# Reading an antibody interface on a LAGLIDADG homing endonuclease

The starting design is an antibody Fv whose heavy and light chains lie across a largely helical face of the target, a LAGLIDADG homing endonuclease from Bacillota. Both structures and outcomes here are computed, so every statement about binding is a prediction.

Target: MVDNNTIMESGICIECGAKGIDGLSCYEMFQFPLVWEHNDPKLYDLHFWLVSCYMIQHPSNYTEDGYNLLIKLFTHAYDNKWGTDYILRKNRELVLKIGKITNPLPNHKRKRIYRKWSMTIEDIYINGEKNAINNISKWRDMIRKDLQI

Starting design: VH: DVQLQESGPSLVKPSQTLSLTCSVTGDSISSYYLSWIRKFPGNRLEYMGYVLDFFFIVYNPSLKSRISITRDTSKNQYYLDLNSVTTEDTATYYCANWGYDYWGQGTLVTVSA VL: DIVLTQSPATLSVTPGNSVSLSCRASQSIKILFHWYQQKSHESPRLLIKYGKILESGIPSRFSGSGSGTDFTLSINSVETEDFGMYFCQQLVSINKTFGGGTKLEIK

In silico complex, binder last:
């Protein structure tokens, strides 16, 4: 993943459909909750969910195998209510068994396919830091539901 | 407290690969979120890239064809490789955590024939 | 990408006086913005995070203000230990651009 900037057309992410608030791309909006975590340990406890929710909605960053690994890790962690330390250990085990995870193509050459989601990074960004814990938790729940697996 | 320390060669020849290590001690949280920054002669700072857990690696686009950032969680170490260096890559190289409140002391790398 | 313009390039001050350092962004970055101090032969030191929040261990004579595009670092009653370089950084774009720096030196 050499360049993770998202492609926006008319202010809409061509991959996840999020609206670019304040003229920001999805990647740029994603930087805000990452920085908010620095000030809030409870928000940091949701770090895996924040990152995985964003990544699941931007599959162009991954190989097919890498994306399937991410989906499997997310759904198993969600369904079994895994804690952060256990998730990190499982992630390391899975990565060791699978080859290339990130898409080797330059960002501008990656294939992007739109998928509609019930909730995106737009909803996290626009509702601000004070609502982030609740909204990241909801984002996780909505993605799990939208995946239908 | 977190402590970060850069290590590696101080002199690299043009066209070679510059390879540096950042060793992290202390709080384990910062060992997952590490950035590389360099300072050129003339006091210009450049963000190079960072790695998070969960497959999230970001490079400065100006470096993306030459840079690789990797980690070894068993050693609490992060690695920077910069390929095909030129004299323009002469700089002091720093590692820092994602909050930028902890920095290594820096290591000067000179690229010279 | 987002350009940060710091001014002035050099600021000469007598200890005890107060100063303000400017950093202007080419587009809005809201509050994702940090100030750093770097003394000769030292690593950068985070002073102010999110434009206005004082980092732990930083003296209260330092303060930050602004949001959006115009940010100011203020030092009330400069002390001799405050001389050195000051950098701003934006955290919004992929390049996480730094400003060119302001040198604070003794008058």
């Amino acid at each position: 993943m050499v360049d993770n900037n998202t492609i926006m057309e008319s202010g809409i992410c061509i991959e996840c459909g999020a609206k670019g608030i304040d003229g920001l791309s999805c990647y740029e909006m994603f930087q805000f909750p990452l920085v908010w975590e620095h000030n809030d340990p409870k928000l940091y406890d949701l770090h895996f969910w924040l990152v995985s929710c964003y990544m699941i909605q931007h599959p162009s960053n991954y190989t097919e195998d890498g994306y399937n690994l991410l989906i499997k890790l997310f759904t198993h962690a969600y369904d079994n209510k895994w804690g952060t330390d256990y998730i990190l250990r499982k992630n390391r085990e899975l990565v060791l068994k699978i080859g290339k995870i990130t898409n080797p193509l330059p960002n501008h050459k990656r294939k992007r396919i739109y998928r509609k989601w019930s909730m995106t990074i737009e909803d996290i960004y626009i509702n601000g830091e004070k609502n982030a814990i609740n909204n990241i938790s909801k984002w996780r729940d909505m993605i799990r539901k939208d995946l239908q697996i | 407290d977190v402590q970060l320390q850069e290590s590696g060669p101080s002199l690299v020849k043009p066209s070679q690969t510059l390879s540096l290590t950042c060793s992290v001690t202390g709080d384990s949280i910062s060992s997952y979120y590490l950035s590389w920054i360099r300072k050129f002669p003339g006091n210009r700072l450049e963000y190079m890239g960072y790695v998070l857990d969960f497959f999230f690696i970001v490079y400065n686009p100006s470096l993306k064809s030459r840079i690789s950032i990797t980690r070894d969680t068993s050693k609490n170490q992060y690695y920077l490789d910069l390929n095909s260096v030129t004299t323009e890559d002469t700089a002091t190289y720093y590692c820092a955590n994602w909050g930028y409140d902890y920095w290594g002391q820096g290591t000067l790398v000179t690229v010279s024939a | 990408d987002i350009v940060l313009t710091q001014s002035p390039a050099t600021l000469s001050v007598t200890p005890g006086n107060s100063v303000s350092l400017s950093c202007r962004a080419s587009q809005s970055i809201k509050i994702l913005f940090h100030w750093y101090q770097q003394k000769s032969h030292e690593s950068p030191r985070l002073l102010i995070k999110y434009g206005k929040i004082l980092e732990s261990g930083i003296p209260s004579r330092f303060s930050g203000s602004g949001s959006g595009t115009d940010f100011t670092l203020s030092i009330n009653s400069v002390e001799t230990e405050d001389f050195g370089m000051y950098f701003c950084q934006q955290l919004v774009s992929i390049n996480k651009t730094f400003g060119g720096g302001t040198k604070l030196e003794i008058k």

Numbering is sequential along each chain. Binder residues are marked heavy or light, and all others belong to the target.

Heavy CDR-H1 rests against Tyr44, His47 and Leu88, and CDR-H2 spreads its phenylalanines over a mostly hydrophobic surface. Heavy Trp98 meets Glu37 and His38, while the light chain covers the stretch from Asp22 to Asn39. Each variant is compared with the parent sequence, the best design so far, and replaces it only by improving on it.

## 1. What does heavy F54V do in CDR-H2?

Result: Predicted affinity rises. Heavy Phe54 lies against Phe48, Ile87, Leu88 and Asn91, whereas valine touches Asn91 and Val95. The ring's hydrophobic contacts are therefore dispensable, and a compact side chain may let the loop settle more easily. This variant becomes the parent sequence.

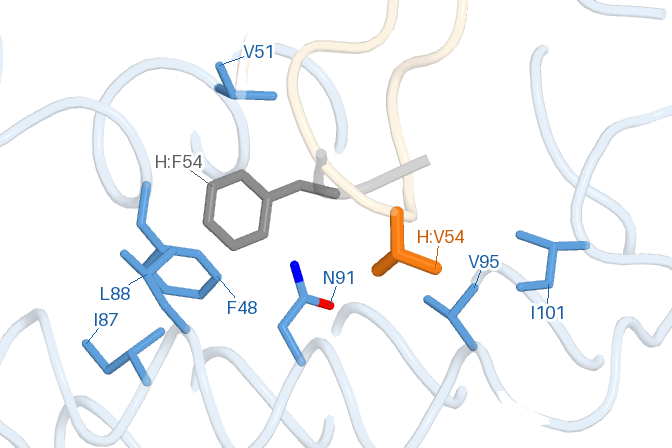
Heavy F54V near Phe48, Leu88, Asn91 and Val95, with the old side chain gray, the new one orange and target residues blue. These views use one predicted model apiece and draw its polar contacts as dashes; the text follows the consensus of the predictions, so the two can differ.

## 2. How does heavy V58D fare in the same loop?

Result: The modelled interaction gets much stronger. Valine only grazes Asn4 and Tyr27; aspartate hydrogen-bonds to both and rests against the tyrosine. Its carboxylate probably suits these amide and hydroxyl donors, which valine cannot satisfy. The mutation is carried forward.

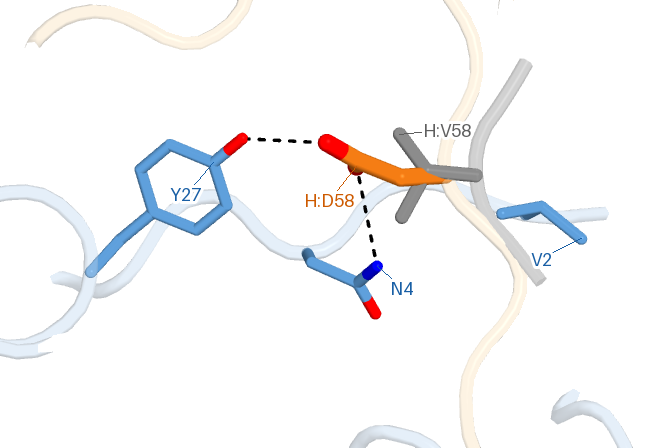
Heavy V58D with Val2, Asn4 and Tyr27.

## 3. What follows from heavy Y59W, one position along?

Result: The mutation is predicted to be deleterious. Tyrosine and tryptophan both contact Val2, so the larger ring finds no new partner. The contacts do not explain the decline, and heavy Tyr59 stays.

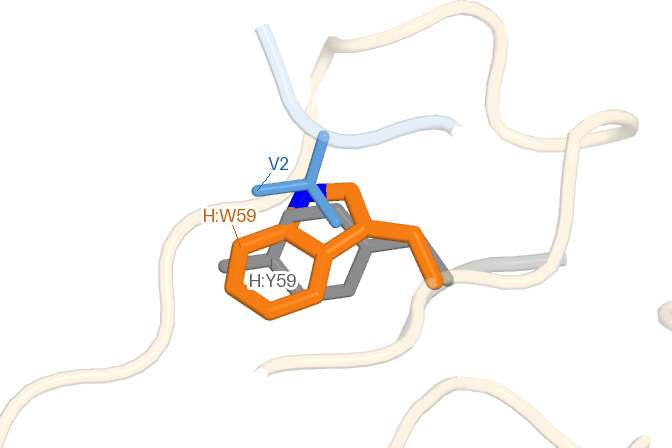
Heavy Y59W beside Val2.

## 4. What happens with heavy V54K?

Result: Computed binding goes down sharply. In the current parent sequence, heavy Val54 touches Val95 and Ile98; lysine touches Val95 and Ile101. Bringing a charge among these nonpolar side chains, with no salt bridge to offset the loss of water, is the likely cost. Valine is retained.

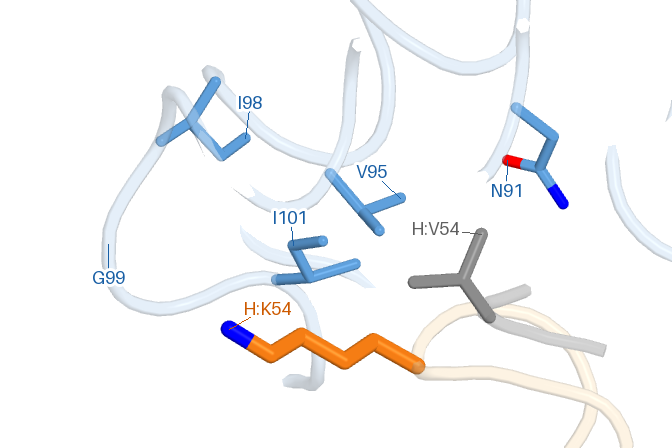
Heavy V54K among Val95, Ile98 and Ile101.

## 5. How does light V92L affect CDR-L3?

Result: The change is predicted to be advantageous. Leucine keeps valine's contacts with Glu28 and Phe32 and also reaches Leu24, plausibly covering the hydrophobic patch more fully. Elsewhere, light Tyr50 gains a hydrogen bond to Glu129. This variant is the new parent sequence.

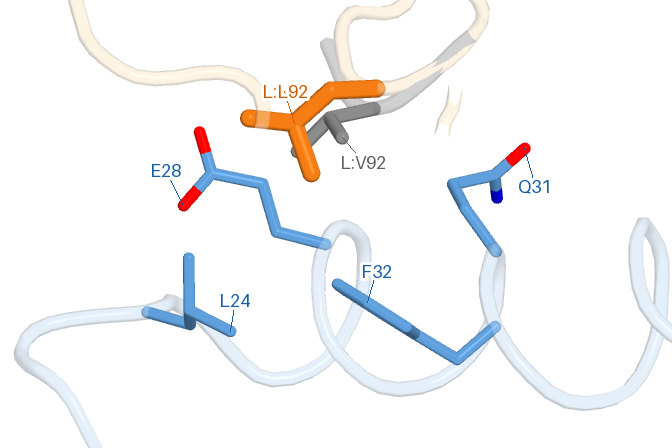
Light V92L with Leu24, Glu28 and Phe32.

## 6. What is the effect of heavy Y59R?

Result: Predicted affinity falls. Arginine touches Val2 just as tyrosine does, but its charge finds no partner, and nearby heavy Ile57 loses its own contact with Val2. Since tryptophan also does worse, tyrosine's particular shape may help position this end of CDR-H2.

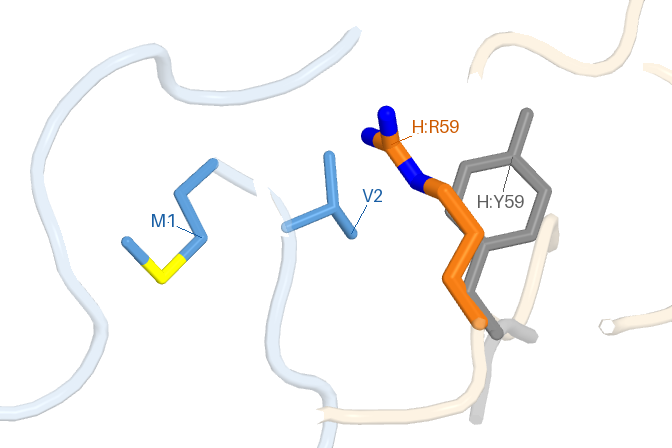
Heavy Y59R near Met1 and Val2.

## 7. Where does light L92F lead?

Result: The modelled interaction gets weaker. Phenylalanine meets the same Leu24, Glu28 and Phe32 as leucine, while heavy Phe56 and heavy Ile57 lose contact with Asn4. The rigid ring may shift how the whole Fv sits. Leucine remains.

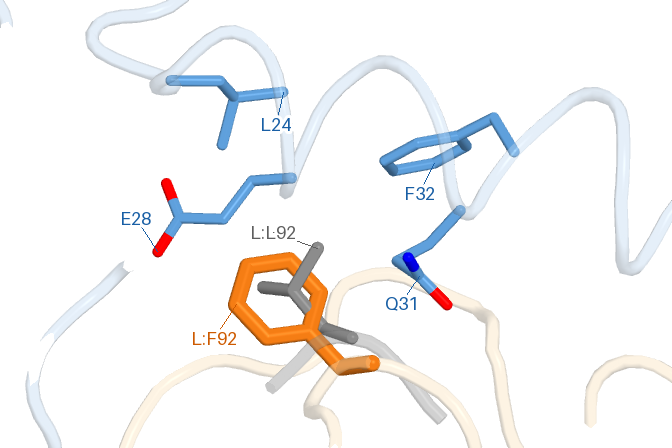
Light L92F against Leu24, Glu28 and Phe32.

## 8. What does heavy D58W change?

Result: This mutation is predicted to be severely damaging. The hydrogen bonds from heavy Asp58 to Asn4 and Tyr27 disappear, and tryptophan makes no lasting contact with the target. Together with the earlier valine, this suggests that the site depends on hydrogen bonding that hydrophobic bulk cannot replace.

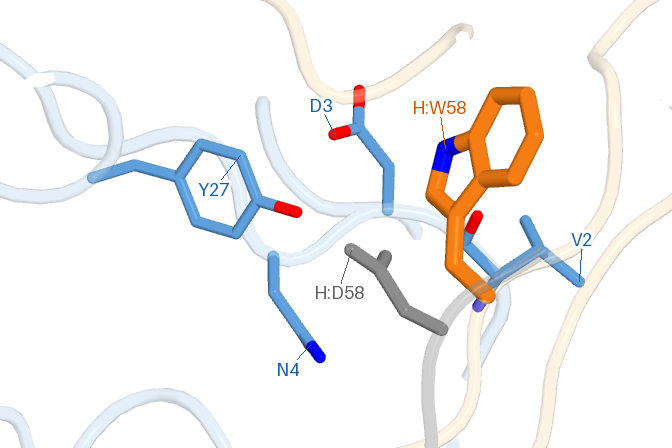
Heavy D58W near Asn4 and Tyr27.

## 9. How does CDR-H2 respond to heavy F55P?

Result: Computed binding goes down. Proline preserves the backbone hydrogen bond to Tyr62 and the packing against Tyr62 and Ile101, but it cannot reach Leu69 and Leu70 as phenylalanine does. Leaving those leucines uncovered probably accounts for the loss, though proline also restricts the backbone.

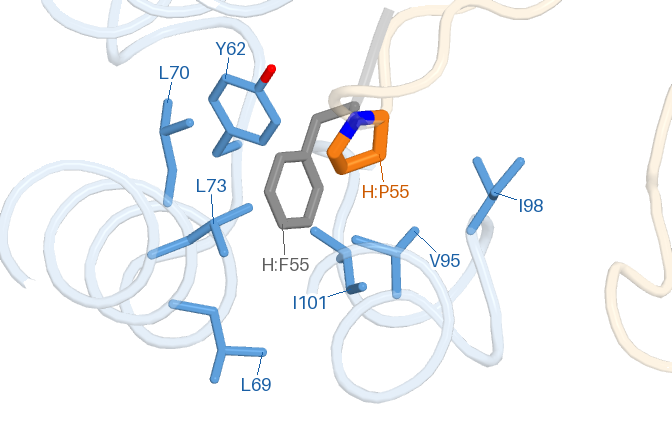
Heavy F55P with Tyr62, Leu69, Leu70 and Ile101.

## 10. What about light I94P in CDR-L3?

Result: The substitution is predicted to be neutral. Isoleucine touches Asn5 and Tyr27, and proline keeps only Tyr27, so the Asn5 contact seems to contribute little. With no gain, the parent sequence keeps light Ile94.

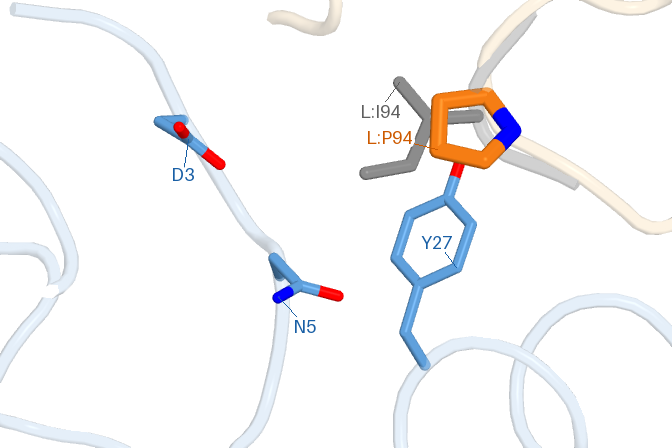
Light I94P beside Asn5 and Tyr27.

## 11. What comes of light L92N?

Result: Predicted affinity falls steeply. Leucine sits against Leu24, Glu28 and Phe32, whereas asparagine merely brushes Tyr27, Glu28, Gln31 and Phe32. Farther off, heavy Trp98 loses a hydrogen bond to His38. The two side chains are similar in size, so the amide's polarity is the likely problem.

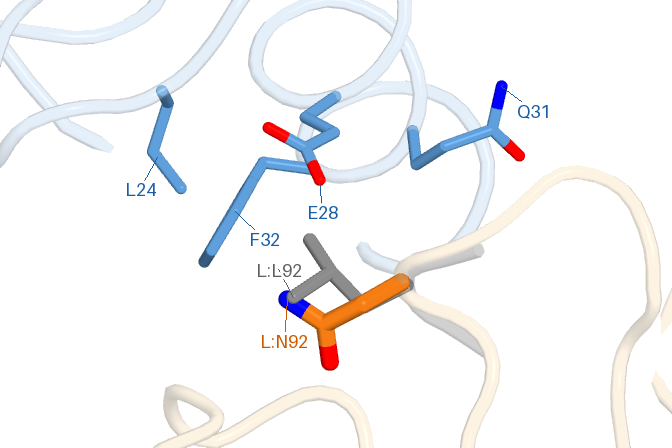
Light L92N near Leu24, Glu28, Gln31 and Phe32.

## 12. How does the adjacent mutation, light S93M, play out?

Result: It is predicted to be deleterious. Serine makes only glancing contact with Tyr27, while methionine rests on Glu28. However, light Leu92 loses Phe32 and heavy Asp58 stops packing against Tyr27, so the longer side chain may disturb more useful neighbours.

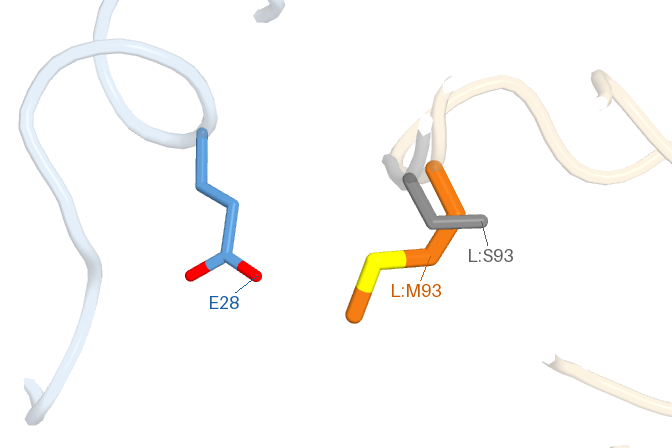
Light S93M beside Glu28.

## 13. What does light K30G mean for CDR-L1?

Result: The modelled interaction weakens. Lysine forms a salt bridge with Asp22 and lies against Phe32, and glycine does neither. Hydrogen bonds from heavy Trp98 to His38 also vanish. Both the charge and the hydrocarbon stem of lysine may matter; this variant cannot separate them.

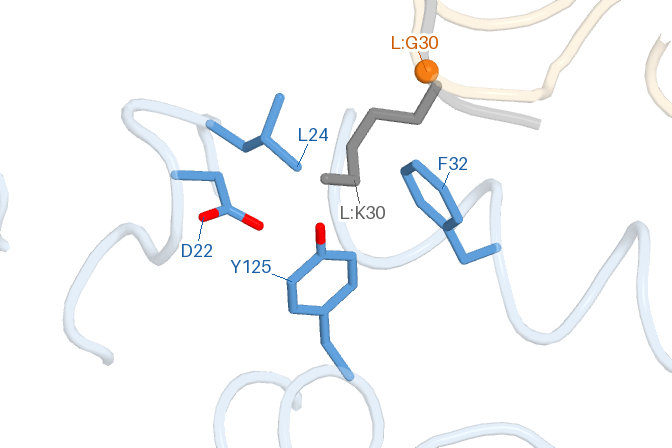
Light K30G near Asp22 and Phe32.

## 14. What does heavy I29N do in CDR-H1?

Result: Computed binding drops. Isoleucine nestles against Tyr44 and Leu88, but asparagine holds no stable target contact, and heavy Ser30 also loses Tyr44. A polar amide appears poorly matched to these aromatic and aliphatic neighbours.

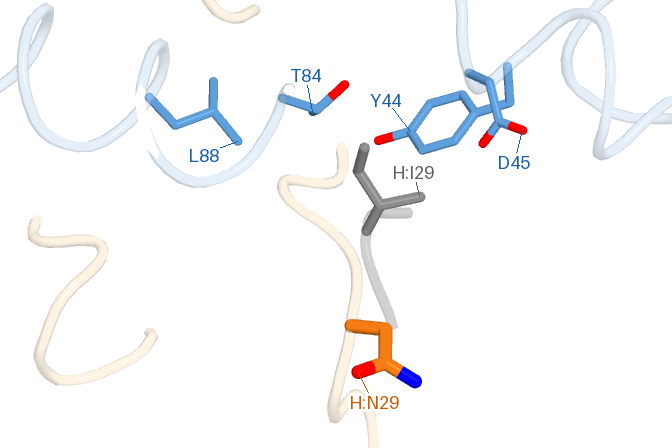
Heavy I29N near Tyr44 and Leu88.

## 15. And heavy I29L, at the same position?

Result: The mutation is predicted to be tolerated, with no real change. Leucine exchanges the Tyr44 and Leu88 contacts for one with Thr84. Set beside asparagine, this suggests that nonpolar character matters more here than the exact partner. Heavy Ile29 stays.

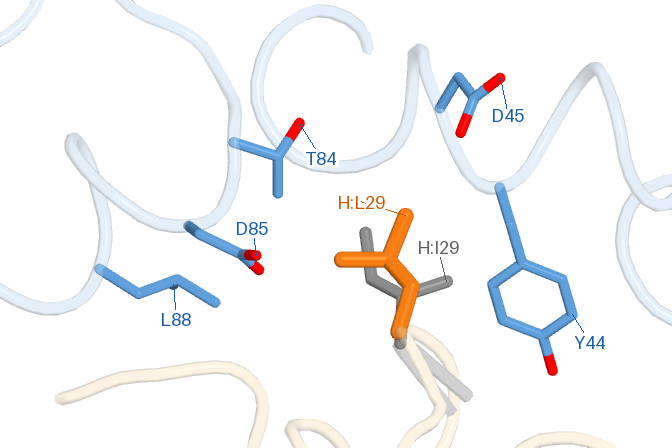
Heavy I29L with Tyr44, Thr84 and Leu88.

## 16. How does heavy Y100P affect CDR-H3?

Result: Predicted affinity is essentially unchanged. Tyrosine and proline both touch His38, so an aromatic ring seems unnecessary for this contact. The mutation is not adopted.

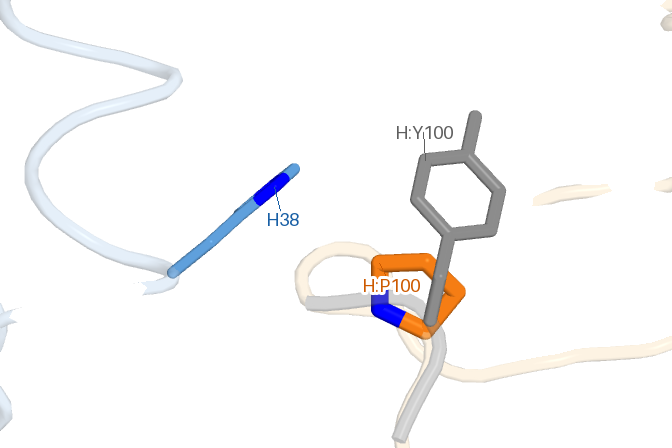
Heavy Y100P beside His38.

## The final design and what the target favors

The best design is variant 5, which combines heavy F54V/V58D with light V92L. Its predicted binding is far stronger than that of the starting design, and its interface is modelled with confidence.

Final design: VH: DVQLQESGPSLVKPSQTLSLTCSVTGDSISSYYLSWIRKFPGNRLEYMGYVLDVFFIDYNPSLKSRISITRDTSKNQYYLDLNSVTTEDTATYYCANWGYDYWGQGTLVTVSA VL: DIVLTQSPATLSVTPGNSVSLSCRASQSIKILFHWYQQKSHESPRLLIKYGKILESGIPSRFSGSGSGTDFTLSINSVETEDFGMYFCQQLLSINKTFGGGTKLEIK

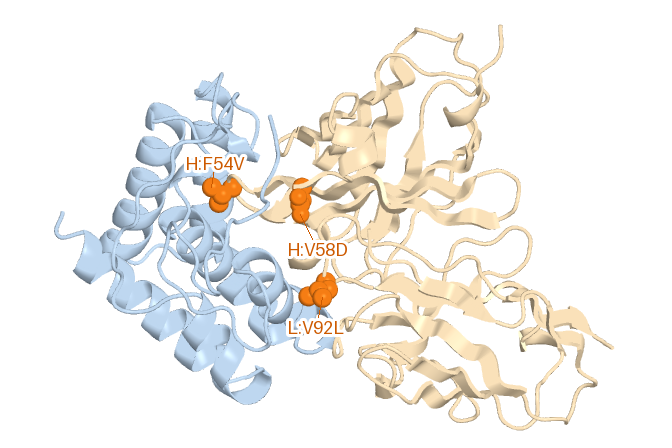
The final complex, with the target pale blue, the binder pale orange and side chains that differ from the start as orange spheres.

In CDR-H2, the predictions favor a compact nonpolar residue at heavy 54, phenylalanine at heavy 55 to reach Leu69 and Leu70, aspartate at heavy 58 to hydrogen-bond with Asn4 and Tyr27, and tyrosine at heavy 59. Heavy 29 suits either isoleucine or leucine. Heavy Trp98 also makes hydrogen bonds at Leu34 and His38, although no variant tests it.

On the light chain, they favor leucine at 92 against Leu24 and Phe32, serine over methionine at 93, and lysine at 30 to pair with Asp22. Light 94 and heavy 100 are more permissive, each accepting proline.

The modelled outcomes argue against lysine at heavy 54, polar amides at heavy 29 or light 92, and removing the side-chain reach of heavy 55 or light 30. They also discourage oversized rings at heavy 54, 58 and 59 and light 92, where matching the size and polarity of the local surface appears to count for more than added bulk.